A tryptophan on a target helix marks this site, with a cluster of aromatic side chains from the starting binder gathered around it. The target is an RNA polymerase sigma factor from Bacillaceae, possibly a single domain of it, and the binder is a 65-residue helical miniprotein.

Target sequence: MNSRYQVMVELYEGFLLYARNWSNEWNMSNQIGLSPSHILILELLENQSLRPSSLAACLHITTGGITGLTNKLVKDGLVDRKPLIEDRRAIGLYITSAGKAMLKKAREQKYQQMQKMFGVLTDSELIQLKQMILKLNRAD

Starting binder: SNERREELLRMVEGKFPDPGQKLLRNIARGLVEEMIEEAGDEEIDEETFAKALELVFYFAFFFTR

All structures and outcomes here are computed predictions, untested by experiment. Each candidate is built on the template, the best design so far, and compared with it. Replacements are always in the binder, and three-letter residue names refer to the target unless marked otherwise.

## Candidate 1: position 58

Predicted affinity after changing tyrosine 58 to phenylalanine stands above the starting design's. The ring still lies against that tryptophan, Trp22, and against Ser23, Trp26 and Pro36, but gives up hydrogen bonds to Gln113 and the Trp22 backbone. Those bonds may not repay the cost of burying a hydroxyl. Phenylalanine is kept.

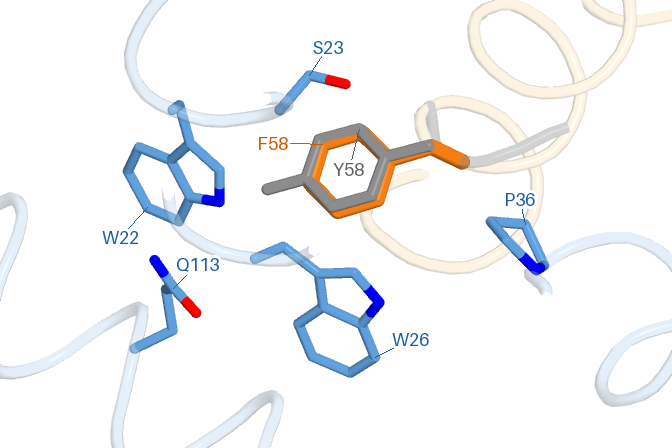
Tyrosine 58 (gray) to phenylalanine (orange), with target Trp22, Trp26, Pro36 and Gln113 in blue. Each close-up shows one of several predicted models, with close polar atoms joined by dashes; some don't hold up in repeat predictions, and the text doesn't count them.

## Candidate 2: positions 23 and 58

With leucine 23 to tyrosine and phenylalanine 58 to tyrosine, the prediction is greatly weakened binding. The binder cannot be placed reliably, so its new contacts are unknown. Since the starting design accommodates tyrosine 58, suspicion falls on position 23, where leucine meets hydrophobic Phe15 and Ile133.

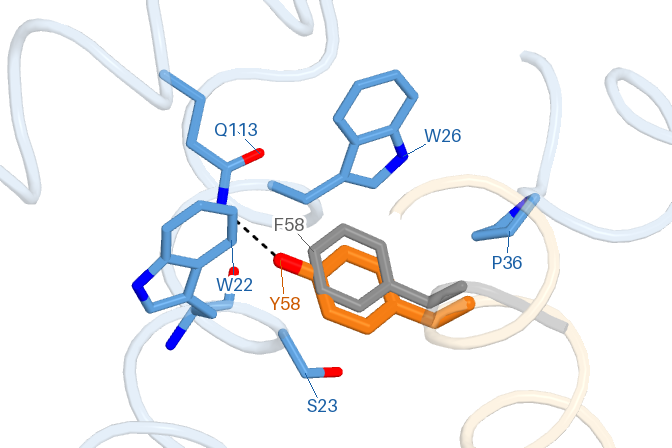
Phenylalanine 58 to tyrosine, near target Trp22, Trp26 and Gln113.

## Candidate 3: position 62

For the phenylalanine 62 to methionine variant, modelled binding probably improves. Methionine retains Trp22, Trp26 and Lys110 as neighbors but loses Gln113, Met114 and a backbone hydrogen bond to Lys110. Binder Arg65 also loses its salt bridge to Glu43. These losses do not explain the gain, though a flexible chain may fit the tryptophans more comfortably. Methionine carries forward.

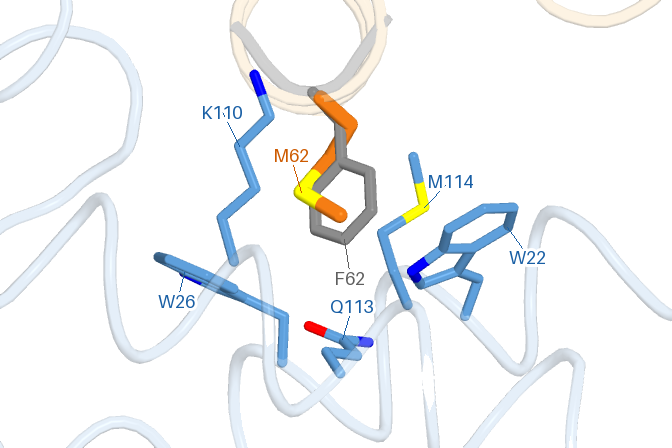
Phenylalanine 62 to methionine, beside target Trp22, Trp26 and Lys110.

## Candidate 4: positions 23 and 57

Leucine 23 to phenylalanine with phenylalanine 57 to histidine moves predicted binding upward. Position 23 now reaches Leu136 as well as Phe15 and Ile133. Histidine leaves Ile61, stays against Pro36 and Leu40, and hydrogen-bonds to Ser37 and the Leu59 backbone, which a phenyl ring cannot do. Either replacement could be responsible, and both enter the template.

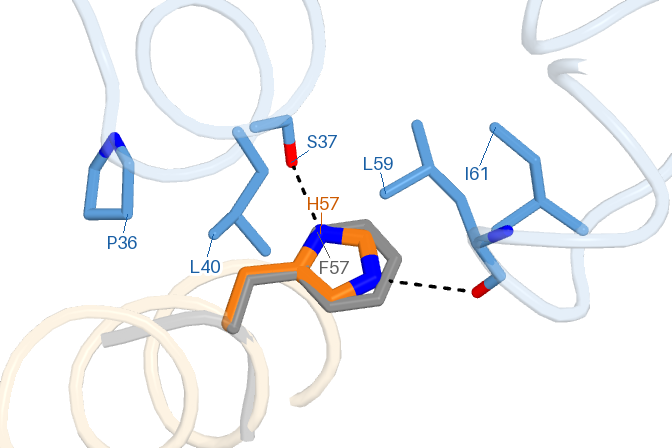
Phenylalanine 57 to histidine, among target Ser37, Leu40, Leu59 and Ile61.

## Candidate 5: positions 34 and 43

After glutamate 34 to arginine and glutamate 43 to aspartate, computed affinity stands about level with the template's. Position 34 leaves Leu16 and trades a salt bridge with Arg20 for one with Glu13, plausibly an even exchange. Binder position 43 has no lasting target contact in either form. Neither is kept.

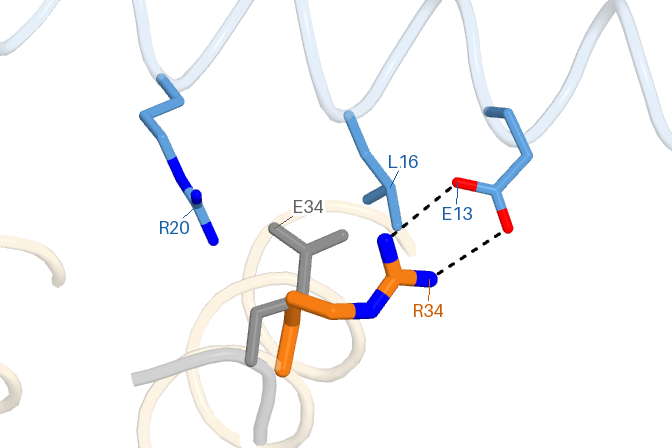
Glutamate 34 to arginine, with target Glu13, Leu16 and Arg20.

## Candidate 6: positions 19 and 31

For proline 19 to arginine with leucine 31 to alanine, the computed verdict is weaker binding. Leucine covers Leu16, Ala19 and Arg20, whereas alanine only grazes that patch, and binder Phe63 loses Met114. Position 19 stays peripheral. Lost hydrophobic cover is a likely cause, although removing proline may also loosen the loop.

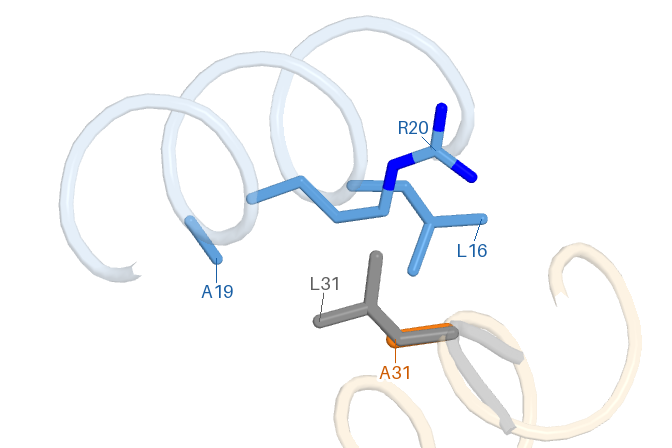
Leucine 31 to alanine, facing target Leu16, Ala19 and Arg20.

## Candidate 7: positions 11 and 23

In the variant with methionine 11 to valine and phenylalanine 23 to glutamate, binding is expected to deteriorate sharply. Valine rests against His60, while glutamate keeps Leu136 but loses Phe15 and Ile133. A charge on this oily patch is the likelier culprit, since carboxylates are costly to remove from water.

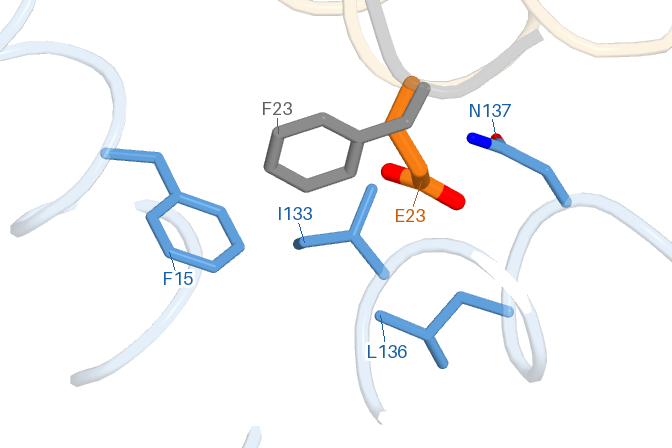
Phenylalanine 23 to glutamate, with target Phe15, Ile133 and Leu136.

## Candidate 8: positions 15 and 65

For lysine 15 to leucine with arginine 65 to threonine, the predicted direction of binding is upward. Leucine gives up a hydrogen bond to the Cys58 backbone, keeps His60 and adds Leu59. At the binder's tail, threonine hydrogen-bonds to Glu43 and Lys110, which arginine only brushes. Both may contribute, and both are retained.

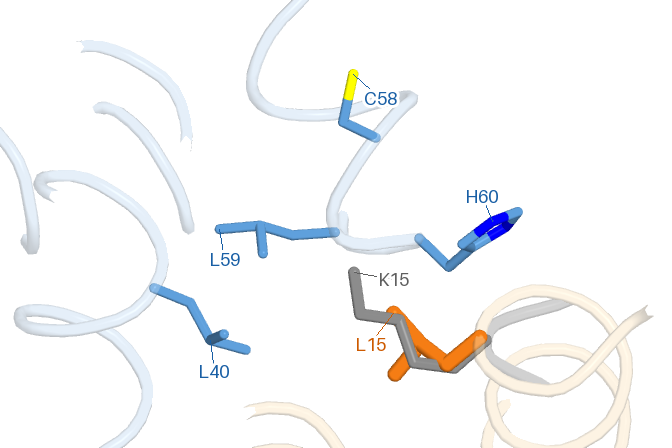
Lysine 15 to leucine, near target Cys58, Leu59 and His60.

## Candidate 9: positions 15 and 20

Modelled affinity after leucine 15 to tryptophan and glycine 20 to asparagine is roughly level with the template's. Tryptophan adds Leu40 and a hydrogen bond to the Leu59 backbone, while position 20 keeps its backbone bond to Asn137. Binder Met62 loses its bond to Lys110, perhaps offsetting the additions. The template stays.

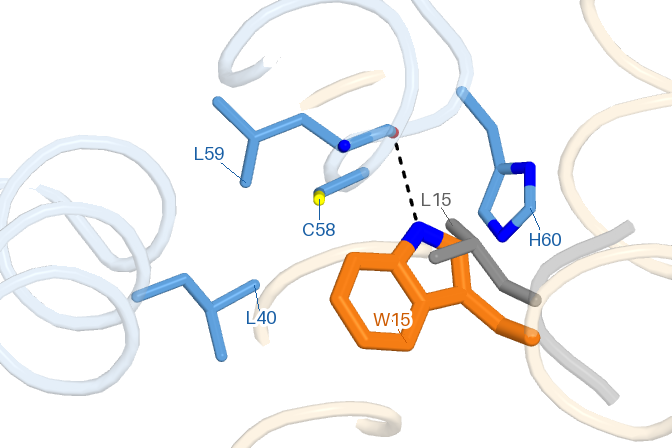
Leucine 15 to tryptophan, beside target Leu40, Leu59 and His60.

## Candidate 10: positions 15 and 22

With leucine 15 to tyrosine and lysine 22 to tyrosine, the prediction is much weaker binding. Tyrosine 15 gains the same contacts as tryptophan, but position 22 stops resting against Asn137, keeping only its backbone bond. Binder Gly14, Phe23 and Glu34 lose contacts with His60, Leu136 and Leu16 respectively, suggesting a wider shift in fit.

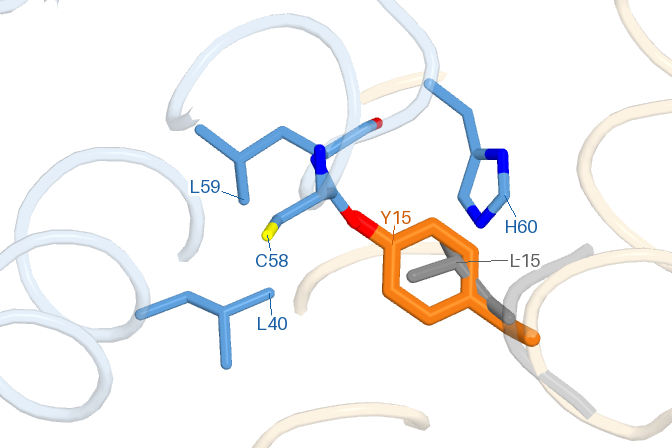
Leucine 15 to tyrosine, beside target Leu40, Leu59 and His60.

## Candidate 11: positions 22 and 55

For the variant combining lysine 22 to phenylalanine and leucine 55 to tyrosine, modelled binding probably deteriorates. Tyrosine sits more fully against Ser23, but position 22 again loses packing with Asn137, and binder Leu31 leaves Arg20. Either new ring could be disturbing the fit.

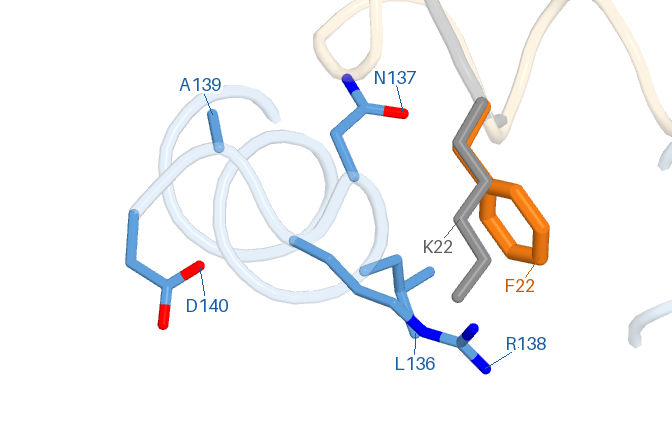
Lysine 22 to phenylalanine, near target Leu136, Asn137 and Ala139.

## Candidate 12: positions 53 and 61

Leucine 53 to methionine with phenylalanine 61 to tryptophan sends predicted binding upward. Position 53 remains on Ile61. Tryptophan occupies the same pocket of Trp26, Ile39, Leu40, Glu43, Ala106 and Lys110, and adds a hydrogen bond to Glu43. An indole plausibly suits a hydrophobic pocket with an acidic edge, though its effect is not isolated. Both join the template.

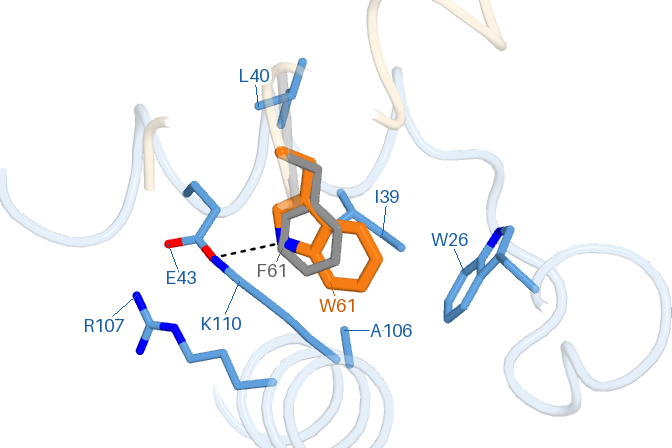
Phenylalanine 61 to tryptophan, among target Trp26, Ile39, Glu43 and Lys110.

## Candidate 13: positions 34 and 38

After glutamate 34 to glutamine and glutamate 38 to aspartate, expected affinity stands about level with the template's. The glutamates' salt bridges to Arg20 disappear: glutamine hydrogen-bonds to it instead, and the shorter aspartate has no stable partner. These charge pairs apparently add little. Neither replacement is adopted.

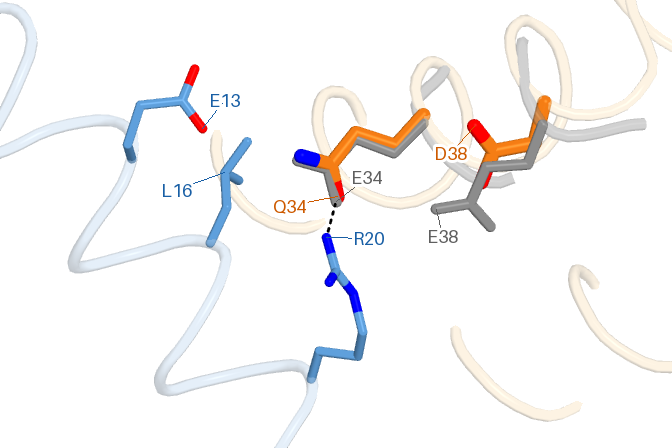
Glutamate 34 to glutamine and glutamate 38 to aspartate, with target Leu16 and Arg20.

## Candidate 14: position 15

For leucine 15 to methionine, the computed verdict is essentially unchanged binding. Methionine touches Leu59 as well as His60, leucine's partner in this template, while binder Phe59 slips off Trp22. The two hydrophobic chains seem interchangeable here, and leucine stays.

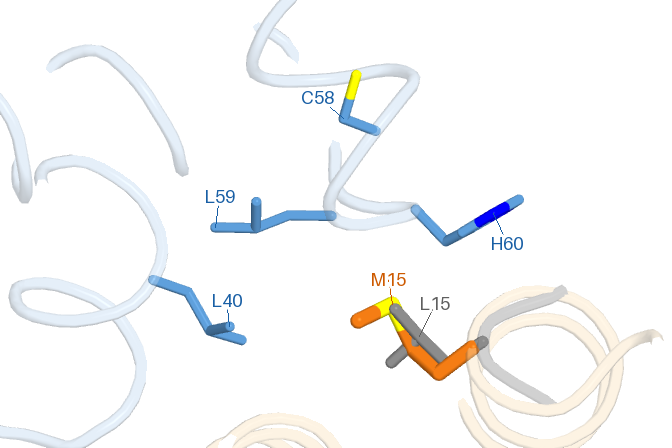
Leucine 15 to methionine, near target Leu59 and His60.

## Candidate 15: position 22

For the lysine 22 to aspartate variant, predicted binding probably persists about unchanged. The backbone bond to Asn137 survives, but packing there is lost, along with hydrogen bonds to the Leu136 and Ala139 backbones. Lysine's contacts thus look dispensable, so their loss alone is unlikely to explain candidates 10 and 11. The template keeps lysine.

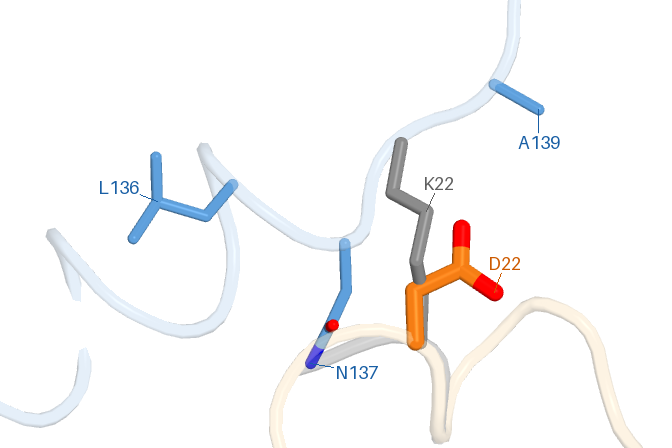
Lysine 22 to aspartate, with target Leu136, Asn137 and Ala139.

## Candidate 16: position 59

Phenylalanine 59 to leucine moves modelled binding in no clear direction. The ring touches Ala19 and Trp22, whereas leucine makes no persistent contact, suggesting that this position bears little load. Phenylalanine remains.

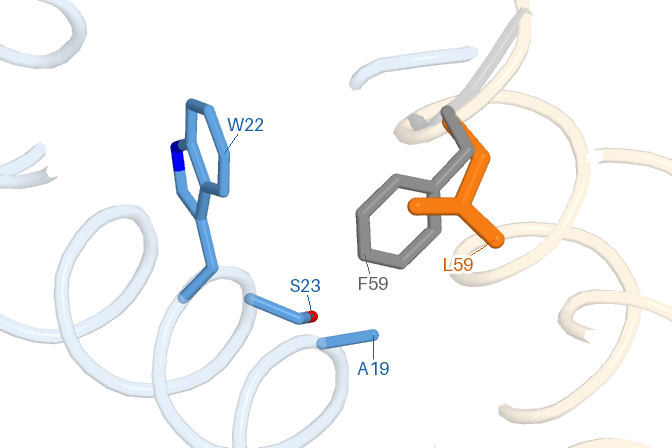
Phenylalanine 59 to leucine, near target Ala19, Trp22 and Ser23.

## Candidate 17: position 7

Predicted affinity after glutamate 7 to asparagine is about level with the template's. Glutamate, on the first helix, only skims Thr62, and asparagine has no steady partner, so there seems little to lose. The template is unchanged.

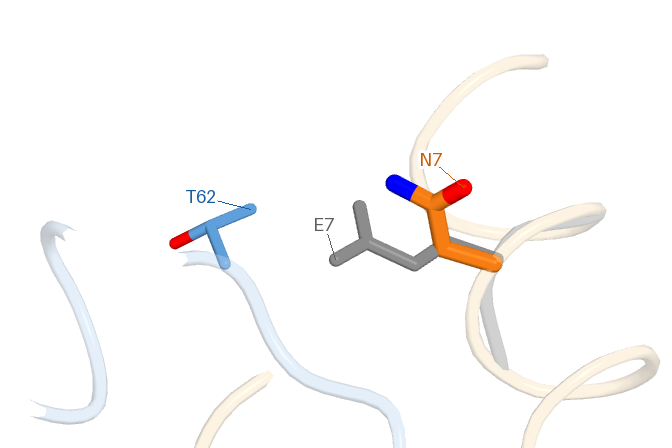
Glutamate 7 to asparagine, with target Thr62.

## Candidate 18: positions 11 and 22

With methionine 11 to lysine and lysine 22 to tyrosine, the prediction is weakened binding. Lysine 11 stays against His60 and adds a hydrogen bond to its backbone. Tyrosine 22 sheds the same contacts that aspartate loses without penalty, so contacts leave the decline unexplained. Aromatic bulk at 22 is a recurring suspect, but is never tested alone.

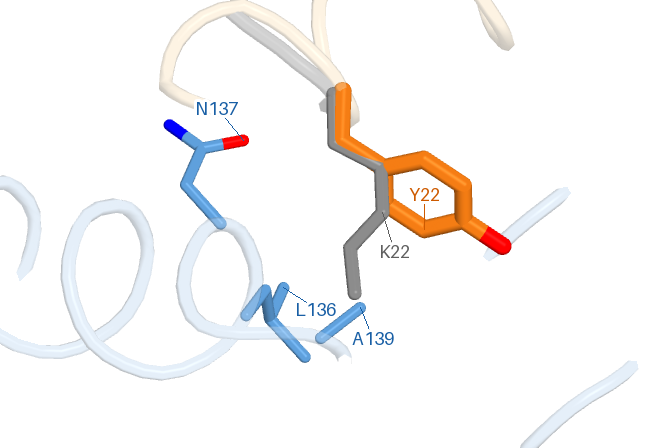
Lysine 22 to tyrosine, near target Leu136, Asn137 and Ala139.

## Candidate 19: positions 23 and 57

For the variant with phenylalanine 23 to leucine and histidine 57 to leucine, binding is expected to deteriorate. Position 23 loses Leu136. Position 57 still touches Ser37 and Leu40 but loses Pro36, Leu59 and its hydrogen bonds. This supports the pair from candidate 4 without separating their contributions.

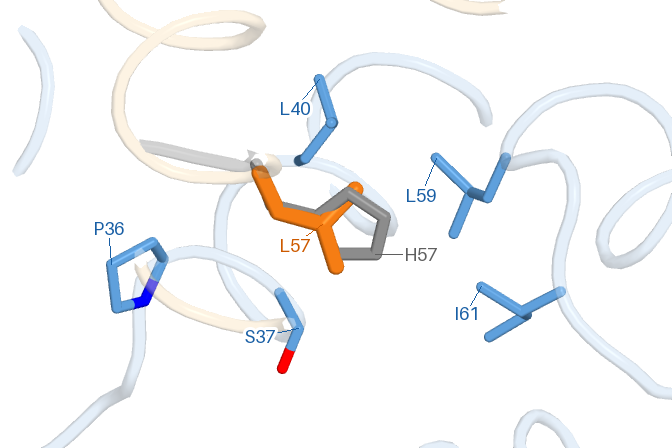
Histidine 57 to leucine, among target Pro36, Ser37, Leu40 and Leu59.

## The resulting design

Candidate 12 is the best overall, with a confidently modelled interface and predicted binding far better than the start's. This binder carries the new residues Leu15, Phe23, Met53, His57, Phe58, Trp61, Met62 and Thr65.

Final sequence: SNERREELLRMVEGLFPDPGQKFLRNIARGLVEEMIEEAGDEEIDEETFAKAMELVHFFAWMFTT

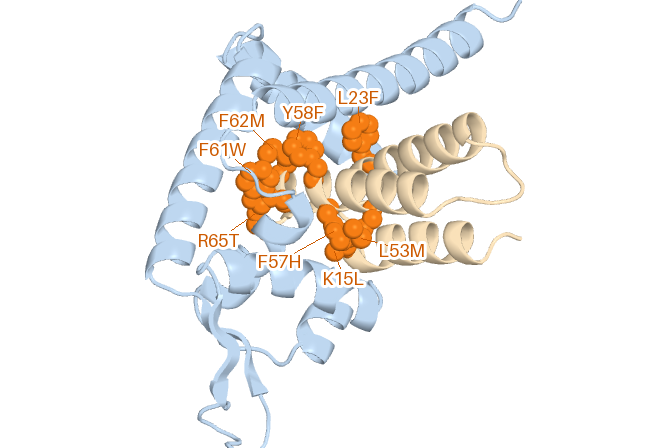
The final complex, with the target pale blue, the binder pale orange and side chains that differ from the start as orange spheres.

The predictions favor an interface centered on the binder's third helix. Against target Trp22 and its neighbors, single replacements support phenylalanine over tyrosine at 58 and methionine over phenylalanine at 62. Paired replacements point to rings that can also hydrogen-bond: histidine 57 toward Ser37 and the Leu59 backbone, and tryptophan 61 toward Glu43.

On the second helix, again from paired evidence, they favor phenylalanine 23 against Phe15, Ile133 and Leu136, and leucine 31 over Leu16 and Ala19. A hydrophobic residue at 15 and a small polar one at 65 appear to suit the edges, while binder positions 7, 34, 38 and 59 tolerate the replacements tried. The predictions argue against a charge or hydroxyl at 23, against shrinking 31 and, more tentatively, against an aromatic ring at 22.